User: The target is an N-acetylmuramoyl-L-alanine amidase domain-containing protein, possibly just one domain of it. How does this 86-residue minibinder sit on it?

Target: MKRKITHAVIHCAATQPTASVSSILNYWKNTLKWQNPGYHILIGTSGFTVLSDFNNVTNGAIGYNACGVHFSYIGGIDSSGKPKDTRTELQKHLLKVCLEEIRRLIPNIKVIGHNEVAAKACPSFKVKEAYPEFWTGK

Starting design: MEELRRLGHEVTQDGEFLDIRLPNPRKHPSRPPSVTEVVVREEDGKLLVSILDRAKDGSLFSATFESDATDPLELLEEILRVIDSN

Computed backbone of the complex, before any changes:
């Protein structure tokens, strides 16, 4: 690893569940003017999308970017824009698979939700409750 | 799916998901061995296959495809073709 990774951070994209990967990438690049994606792996309705290698820094969470890997699902709000756990069963499962992989690569990795280190609802669920076998706290 | 376990793959059923961990058969010469993560579920009469792995150059990659396979070894061959093409 070219950088020291200490944390895996779980996110939602804070979108309707039907948002496309391309719309999220466009928002980061053209609206936010970001040079890097927000996450390493983004999970939509049909599978994983790798946005960046784990050795690269992403713009996932202030204070946790240099040290973090960031996993996210497309969704996280209801039809009125309020926080909601919109994960499909596939998204729940593929997030678990991401956590299994990173814990295998980095056995002592700490696992948290974005809402544990920022005043945000993201990922619109509590990682401690959803993934207790992986969760560590910051 | 006992056939896949006989071949040395780790196979776990988790509800509607079949998780297959393949030893990475094309180990990158300068890297420790890695494991391919494969998730299979049935959707609309077909198998949806989701892969998270590392390519030949060591970069992280993902793939998703649908399969009509009814035989576990046929499915494994399809998975390996996708893996070997990256």

Model: The binder lays its beta strands across the target. Its Phe17, Val39 and Arg41 rest on a helical surface formed by the target's Glu89, Leu90, His93 and Leu94, while its Asp14 and Asp19 hydrogen-bond to His93. Farther across the sheet, the binder's Leu52 and Leu60 cover a hydrophobic patch of target Ile41, Phe48, Val50 and Phe54, and its Ser50, Ser62 and Thr64 hydrogen-bond to the target's backbone. All structures and outcomes here are computed, and none is measured.

User: What happens with tyrosine in place of the binder's Phe17?

Model: The variant ranks lower than the starting design, which stays as the baseline. Tyrosine keeps the ring's contacts with target Glu89, Leu90 and His93 and adds a hydrogen bond to the Leu90 backbone. That bond may not repay the cost of taking the hydroxyl out of water.

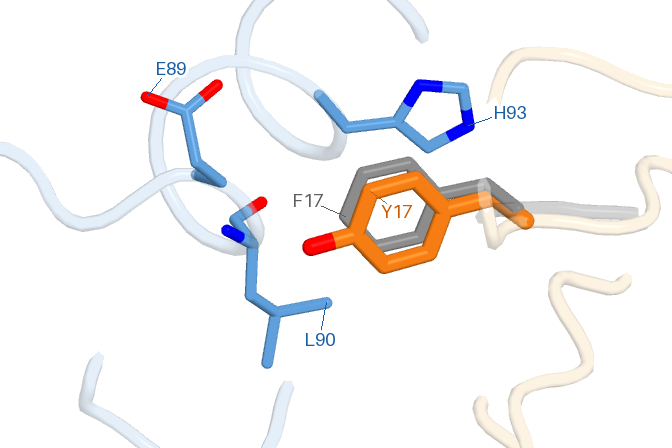
Tyrosine in place of Phe17 beside target Glu89, Leu90 and His93, with the old side chain gray, the new one orange and target residues blue. The close-ups each come from a single predicted structure, whose polar contacts are dashed; the text follows the consensus of the predictions, so the two can differ.

User: And alanine in place of Phe17?

Model: The modelled interaction gets much weaker. The binder can no longer be placed reliably, so its new contacts are unknown. A methyl group probably cannot cover the stretch of target helix that the ring covers.

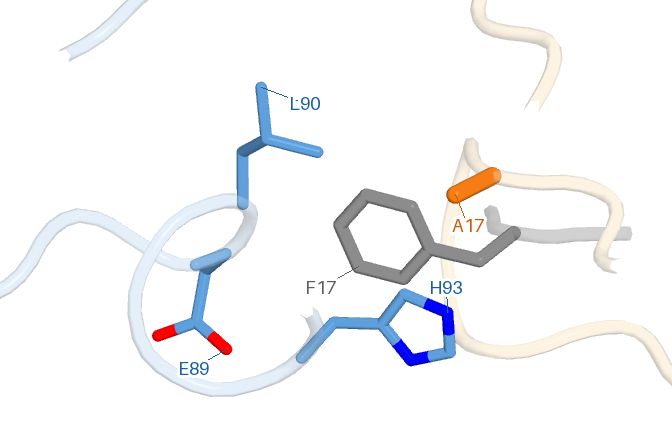
Alanine in place of Phe17, with target Glu89, Leu90 and His93.

User: What about lysine in place of Ser59?

Model: It scores about level with the baseline. Serine and lysine both only graze the target's Asp53, so the added positive charge finds no steady partner.

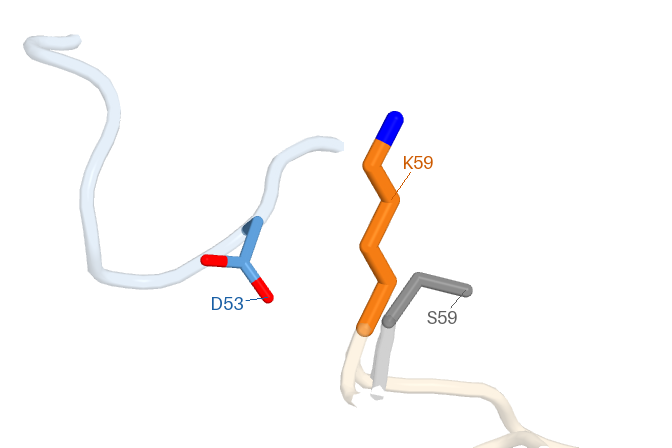
Lysine in place of Ser59, near target Asp53.

User: How does glutamine in place of Leu52 fare?

Model: This substitution is predicted to destabilize the complex severely. Leucine lies against the target's Ile41 and Phe48, whereas the variant has no dependable binding arrangement. A polar amide is likely a poor match for that oily patch.

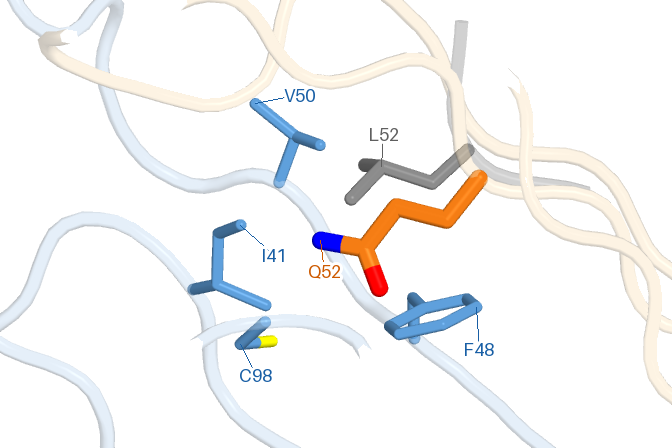
Glutamine in place of Leu52, laid onto the earlier design's pose, with target Ile41, Phe48, Val50 and Cys98.

User: What does glutamate in place of Asp14 do?

Model: The ranking hardly moves. The longer acid loses the hydrogen bond to target His93, but still touches that ring and keeps the salt bridge to target Lys96. The hydrogen bond therefore seems dispensable, though the substitution is not kept.

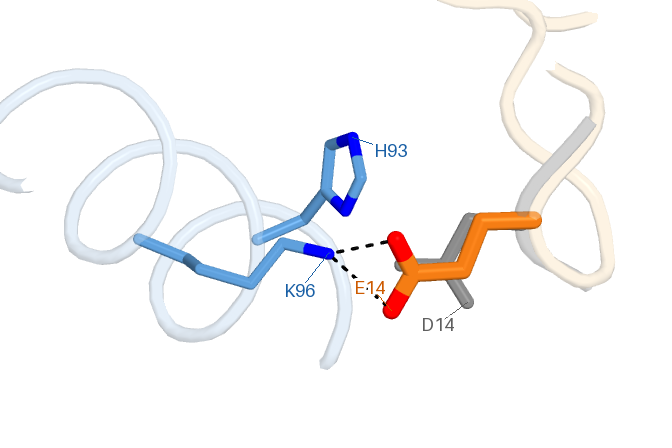
Glutamate in place of Asp14, with target His93 and Lys96.

User: And asparagine in place of Ser50?

Model: The modelled interaction gets stronger, and this variant becomes the baseline. Like serine, asparagine hydrogen-bonds to the backbone of target Ser46 and touches Phe48, but it also reaches Leu94. Elsewhere, binder Val35 meets target Arg104, and binder Ser62 loses its bond to the backbone of target Val50. The extra reach may account for the gain in this setting.

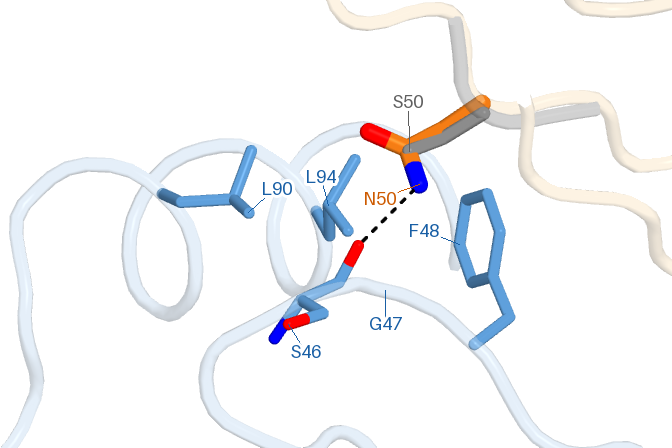
Asparagine in place of Ser50, with target Ser46, Gly47, Phe48, Leu90 and Leu94.

User: What comes of isoleucine in place of Ser62?

Model: It scores far below the new baseline. Isoleucine touches the target's Phe48, Thr49 and Val50, but cannot make serine's hydrogen bond to the Phe48 backbone. Covering a strand's polar backbone without offering it a partner is probably costly, and a new salt bridge from binder Arg54 to target Glu101 does not rescue the variant.

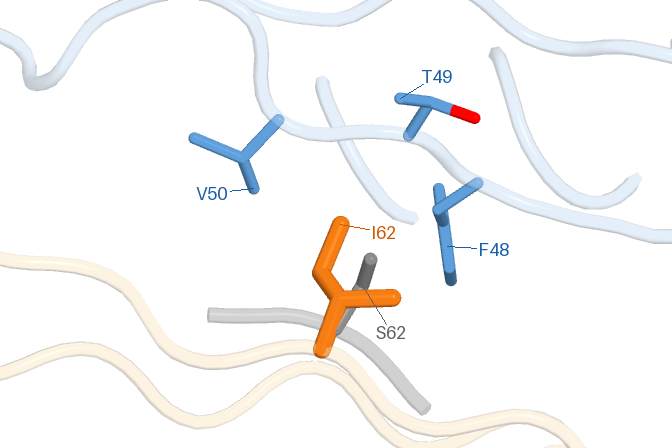
Isoleucine in place of Ser62, with target Phe48, Thr49 and Val50.

User: How about tyrosine in place of Leu52?

Model: That variant ranks far lower. Tyrosine still meets target Ile41 and Phe48 and extends to Glu101, but target Asp53 loses its salt bridge with binder Arg54 and its backbone hydrogen bond with binder Leu60. Despite some new contacts elsewhere, the larger, more polar side chain seems to unsettle its neighbours.

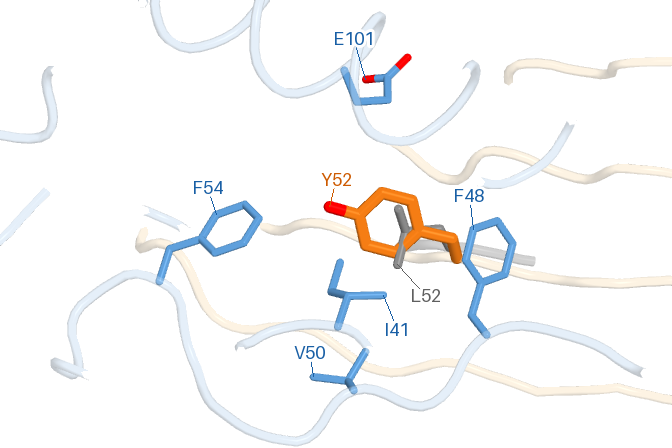
Tyrosine in place of Leu52, with target Ile41, Phe48, Val50, Phe54 and Glu101.

User: And threonine in place of Val38?

Model: The modelled interaction is essentially unchanged, and the baseline keeps valine. Neither of these similarly shaped side chains makes lasting contact with the target.

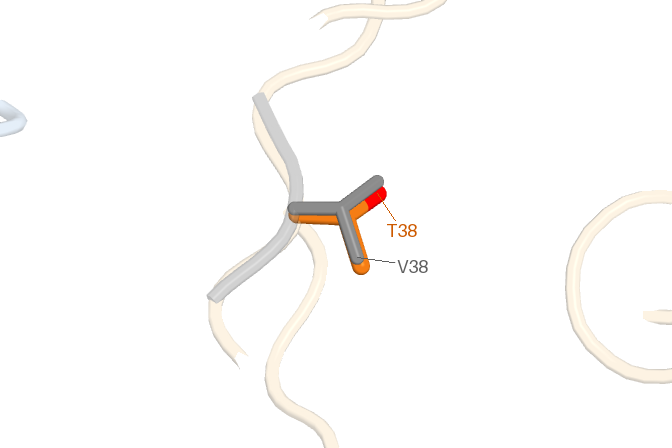
Threonine in place of Val38, with no target residue close enough to draw.

User: What happens with glutamine in place of Glu16?

Model: It ranks about the same. This loop position only brushes the target's Glu89 with either residue, so there is probably little repulsion to relieve by removing the charge.

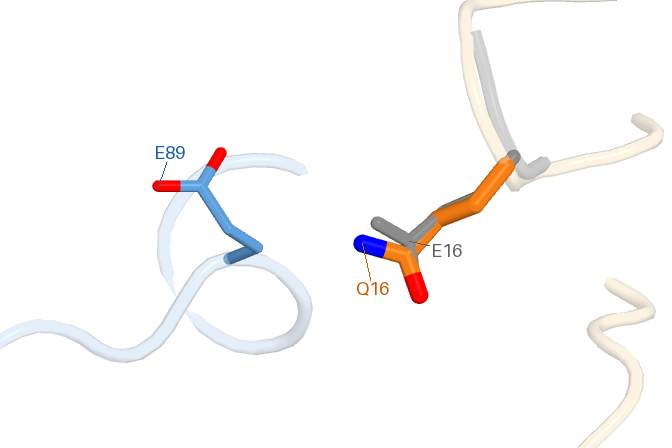
Glutamine in place of Glu16, near target Glu89.

User: What about glutamate in place of Arg21?

Model: The variant scores roughly even with the baseline, so arginine stays. Arginine forms a salt bridge with target Glu100, while glutamate forms one with target Arg104. Because the helix offers both charges, one pairing appears to stand in for the other.

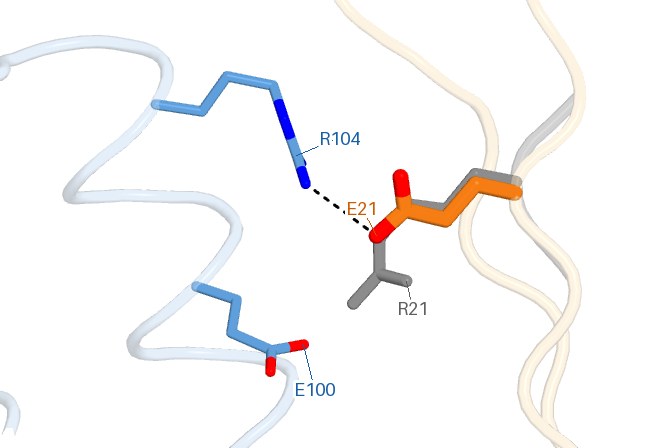
Glutamate in place of Arg21, with target Glu100 and Arg104.

User: How does leucine in place of Phe17 do?

Model: It is predicted to destabilize the complex greatly. Leucine keeps contact with target Leu90 and His93 but no longer reaches Glu89. Hydrophobicity alone seems insufficient here, and the broad, flat ring probably matters.

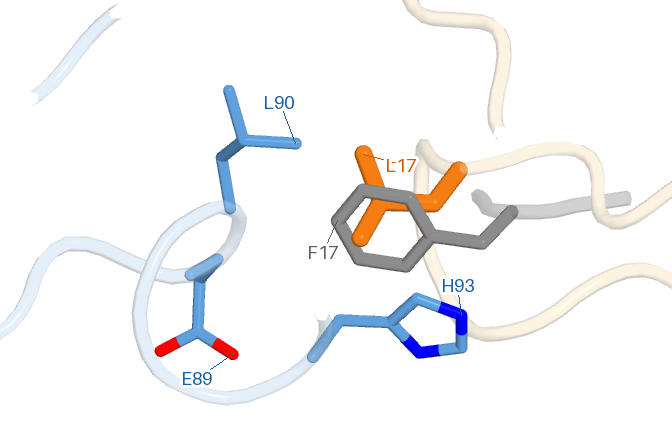
Leucine in place of Phe17, with target Glu89, Leu90 and His93.

User: And valine in place of Thr36?

Model: This variant scores above the baseline and replaces it, carrying Asn50 along. Neither residue at position 36 steadily touches the target, so direct contacts do not explain the gain. Elsewhere, the binder's Arg21, Glu37 and Arg54 settle against target Arg104, Glu101 and Phe54 respectively, while binder Val35 leaves Arg104 and Arg54 loses its salt bridge to target Asp53. Valine suits beta strands and may firm up the binder's own sheet.

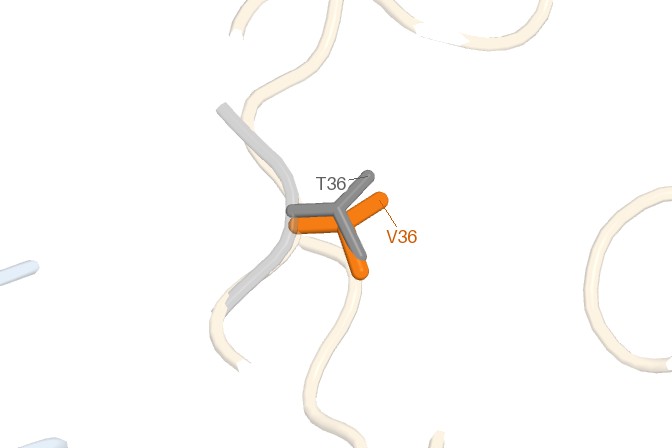
Valine in place of Thr36, with no target residue near enough to show.

User: What about lysine in place of Pro23, threonine in place of Val38 and serine in place of Asn50, all together?

Model: The combination is predicted to stabilize the complex and becomes the baseline. Positions 23 and 38 have no lasting target contact before or after. The restored Ser50 gives up target Leu94 but keeps Phe48 and the Ser46 backbone bond. Binder Ser62 now touches target Val50 and regains the bond to its backbone, and binder Thr64 rests against Ser46.

No single substitution can take the credit. Thr38 alone is neutral on an earlier baseline, and Asn50 outranks serine in the starting design. Removing a proline from a strand could help, but no variant isolates that change.

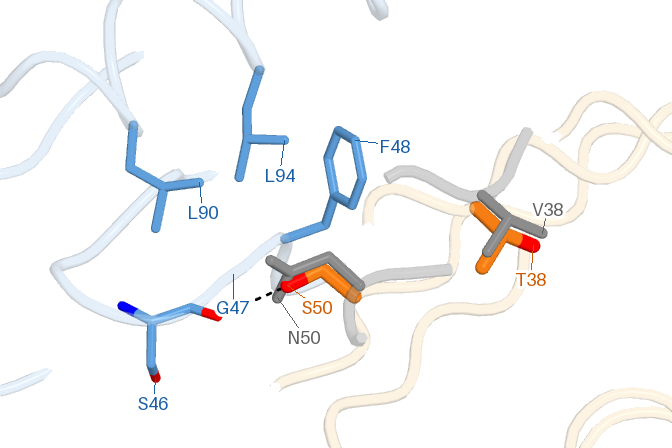
Serine in place of Asn50 and threonine in place of Val38, with target Ser46, Gly47, Phe48, Leu90 and Leu94.

User: And glycine in place of Phe17, with valine in place of Asp19 and glutamate in place of Leu48?

Model: The variant ranks far lower, and its position on the target is uncertain. It removes both the Phe17 ring and the Asp19 carboxylate that hydrogen-bonds to target His93. Binder Leu48 has no steady target contact to lose. The missing ring is a likely contributor, given the other results at position 17, but the effects cannot be separated.

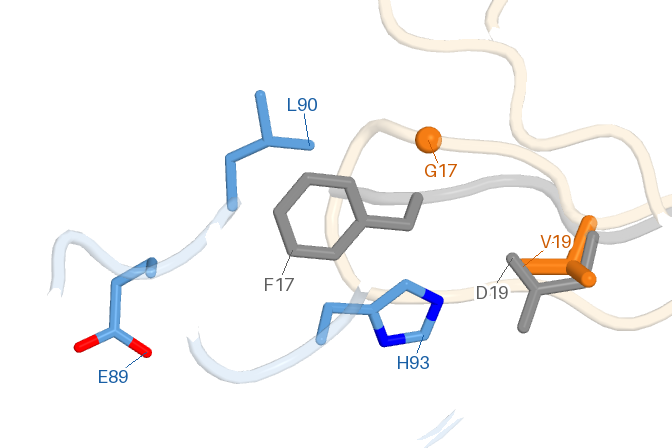
Glycine in place of Phe17 and valine in place of Asp19, laid onto the earlier design's pose, with target Glu89, Leu90 and His93.

User: How about valine in place of Phe17, asparagine in place of Ser50 and phenylalanine in place of Arg54?

Model: Together they make the modelled interaction much weaker. Val17 keeps only target His93, while Asn50 again reaches target Leu94. At binder position 54, arginine touches the target's Phe54 and Leu105 and pairs with Glu101. Phenylalanine gives up that salt bridge and nestles among the target's Ile41, Phe54, Phe71, Cys98, Glu101 and Ile102. Binder Ser62 also loses its bond to the backbone of target Phe48. The loss at position 17 may outweigh the new packing, whose value alone is unknown.

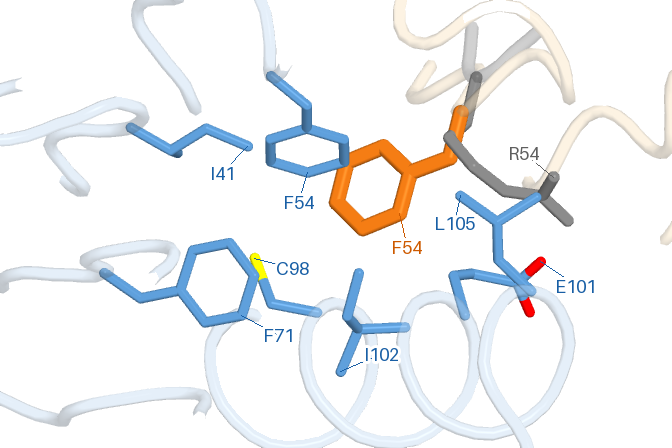
Phenylalanine in place of binder Arg54, with target Ile41, Phe54, Phe71, Cys98, Glu101, Ile102 and Leu105.

User: What does methionine in place of Ser62 do?

Model: It scores far below the baseline. Methionine lies along target Phe48, Thr49 and Val50 but forfeits serine's bonds to the Phe48 and Val50 backbone, and binder Ser50 loses its bond to target Ser46. Since flexible methionine and branched isoleucine both fare poorly, this site probably needs a small hydrogen-bonding side chain.

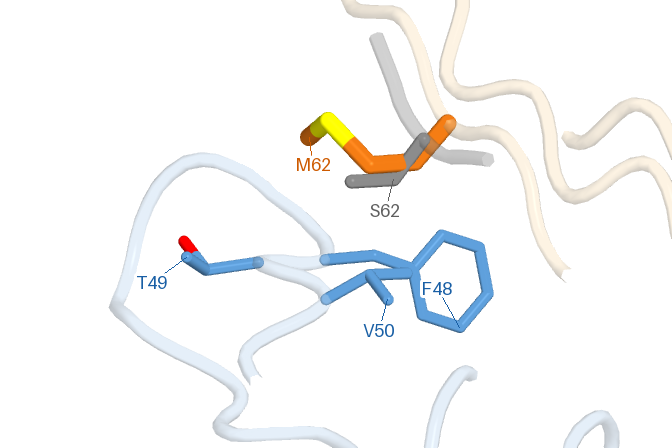
Methionine in place of Ser62, with target Phe48, Thr49 and Val50.

User: Which design is best overall?

Model: It is the baseline with lysine in place of Pro23, valine in place of Thr36 and threonine in place of Val38, with position 50 back to serine.

Final design: MEELRRLGHEVTQDGEFLDIRLKNPRKHPSRPPSVVETVVREEDGKLLVSILDRAKDGSLFSATFESDATDPLELLEEILRVIDSN

It ranks far higher than the start, and its interface is predicted with confidence. None of the changed residues steadily touches the target, so they may act through the shape or stability of the binder's sheet.

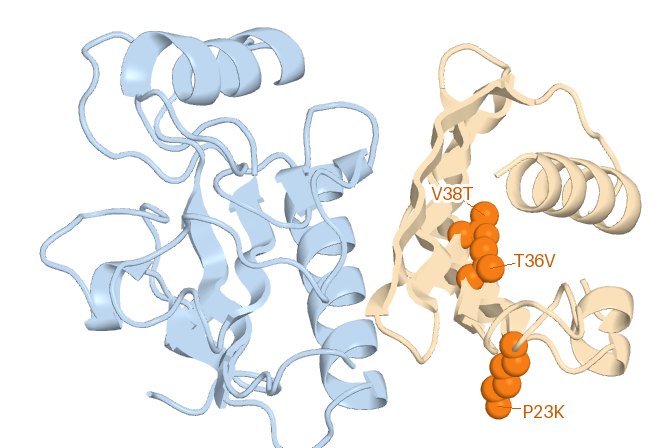
The whole final complex, with the target pale blue, the binder pale orange and the side chains that differ from the start as orange spheres.

User: So what does this target want from a binder?

Model: The predictions favor a sheet with closely fitted side chains at positions 17, 52 and 62. That means phenylalanine at 17 against the target's Glu89, Leu90 and His93, leucine at 52 on its Ile41 and Phe48, and serine at 62 bonded to its Phe48 and Val50 backbone. At binder position 50, either serine or asparagine maintains the bond to the backbone of target Ser46.

Binder positions 14, 16, 21 and 59 tolerate the polar substitutions tried, and strand positions without direct target contact are worth exploring. The predictions argue against shrinking Phe17 or adding a hydroxyl to it, putting a polar or bulkier residue at 52, and trading the hydrogen bonds of Ser62 for hydrophobic bulk, even when a substitution adds contacts.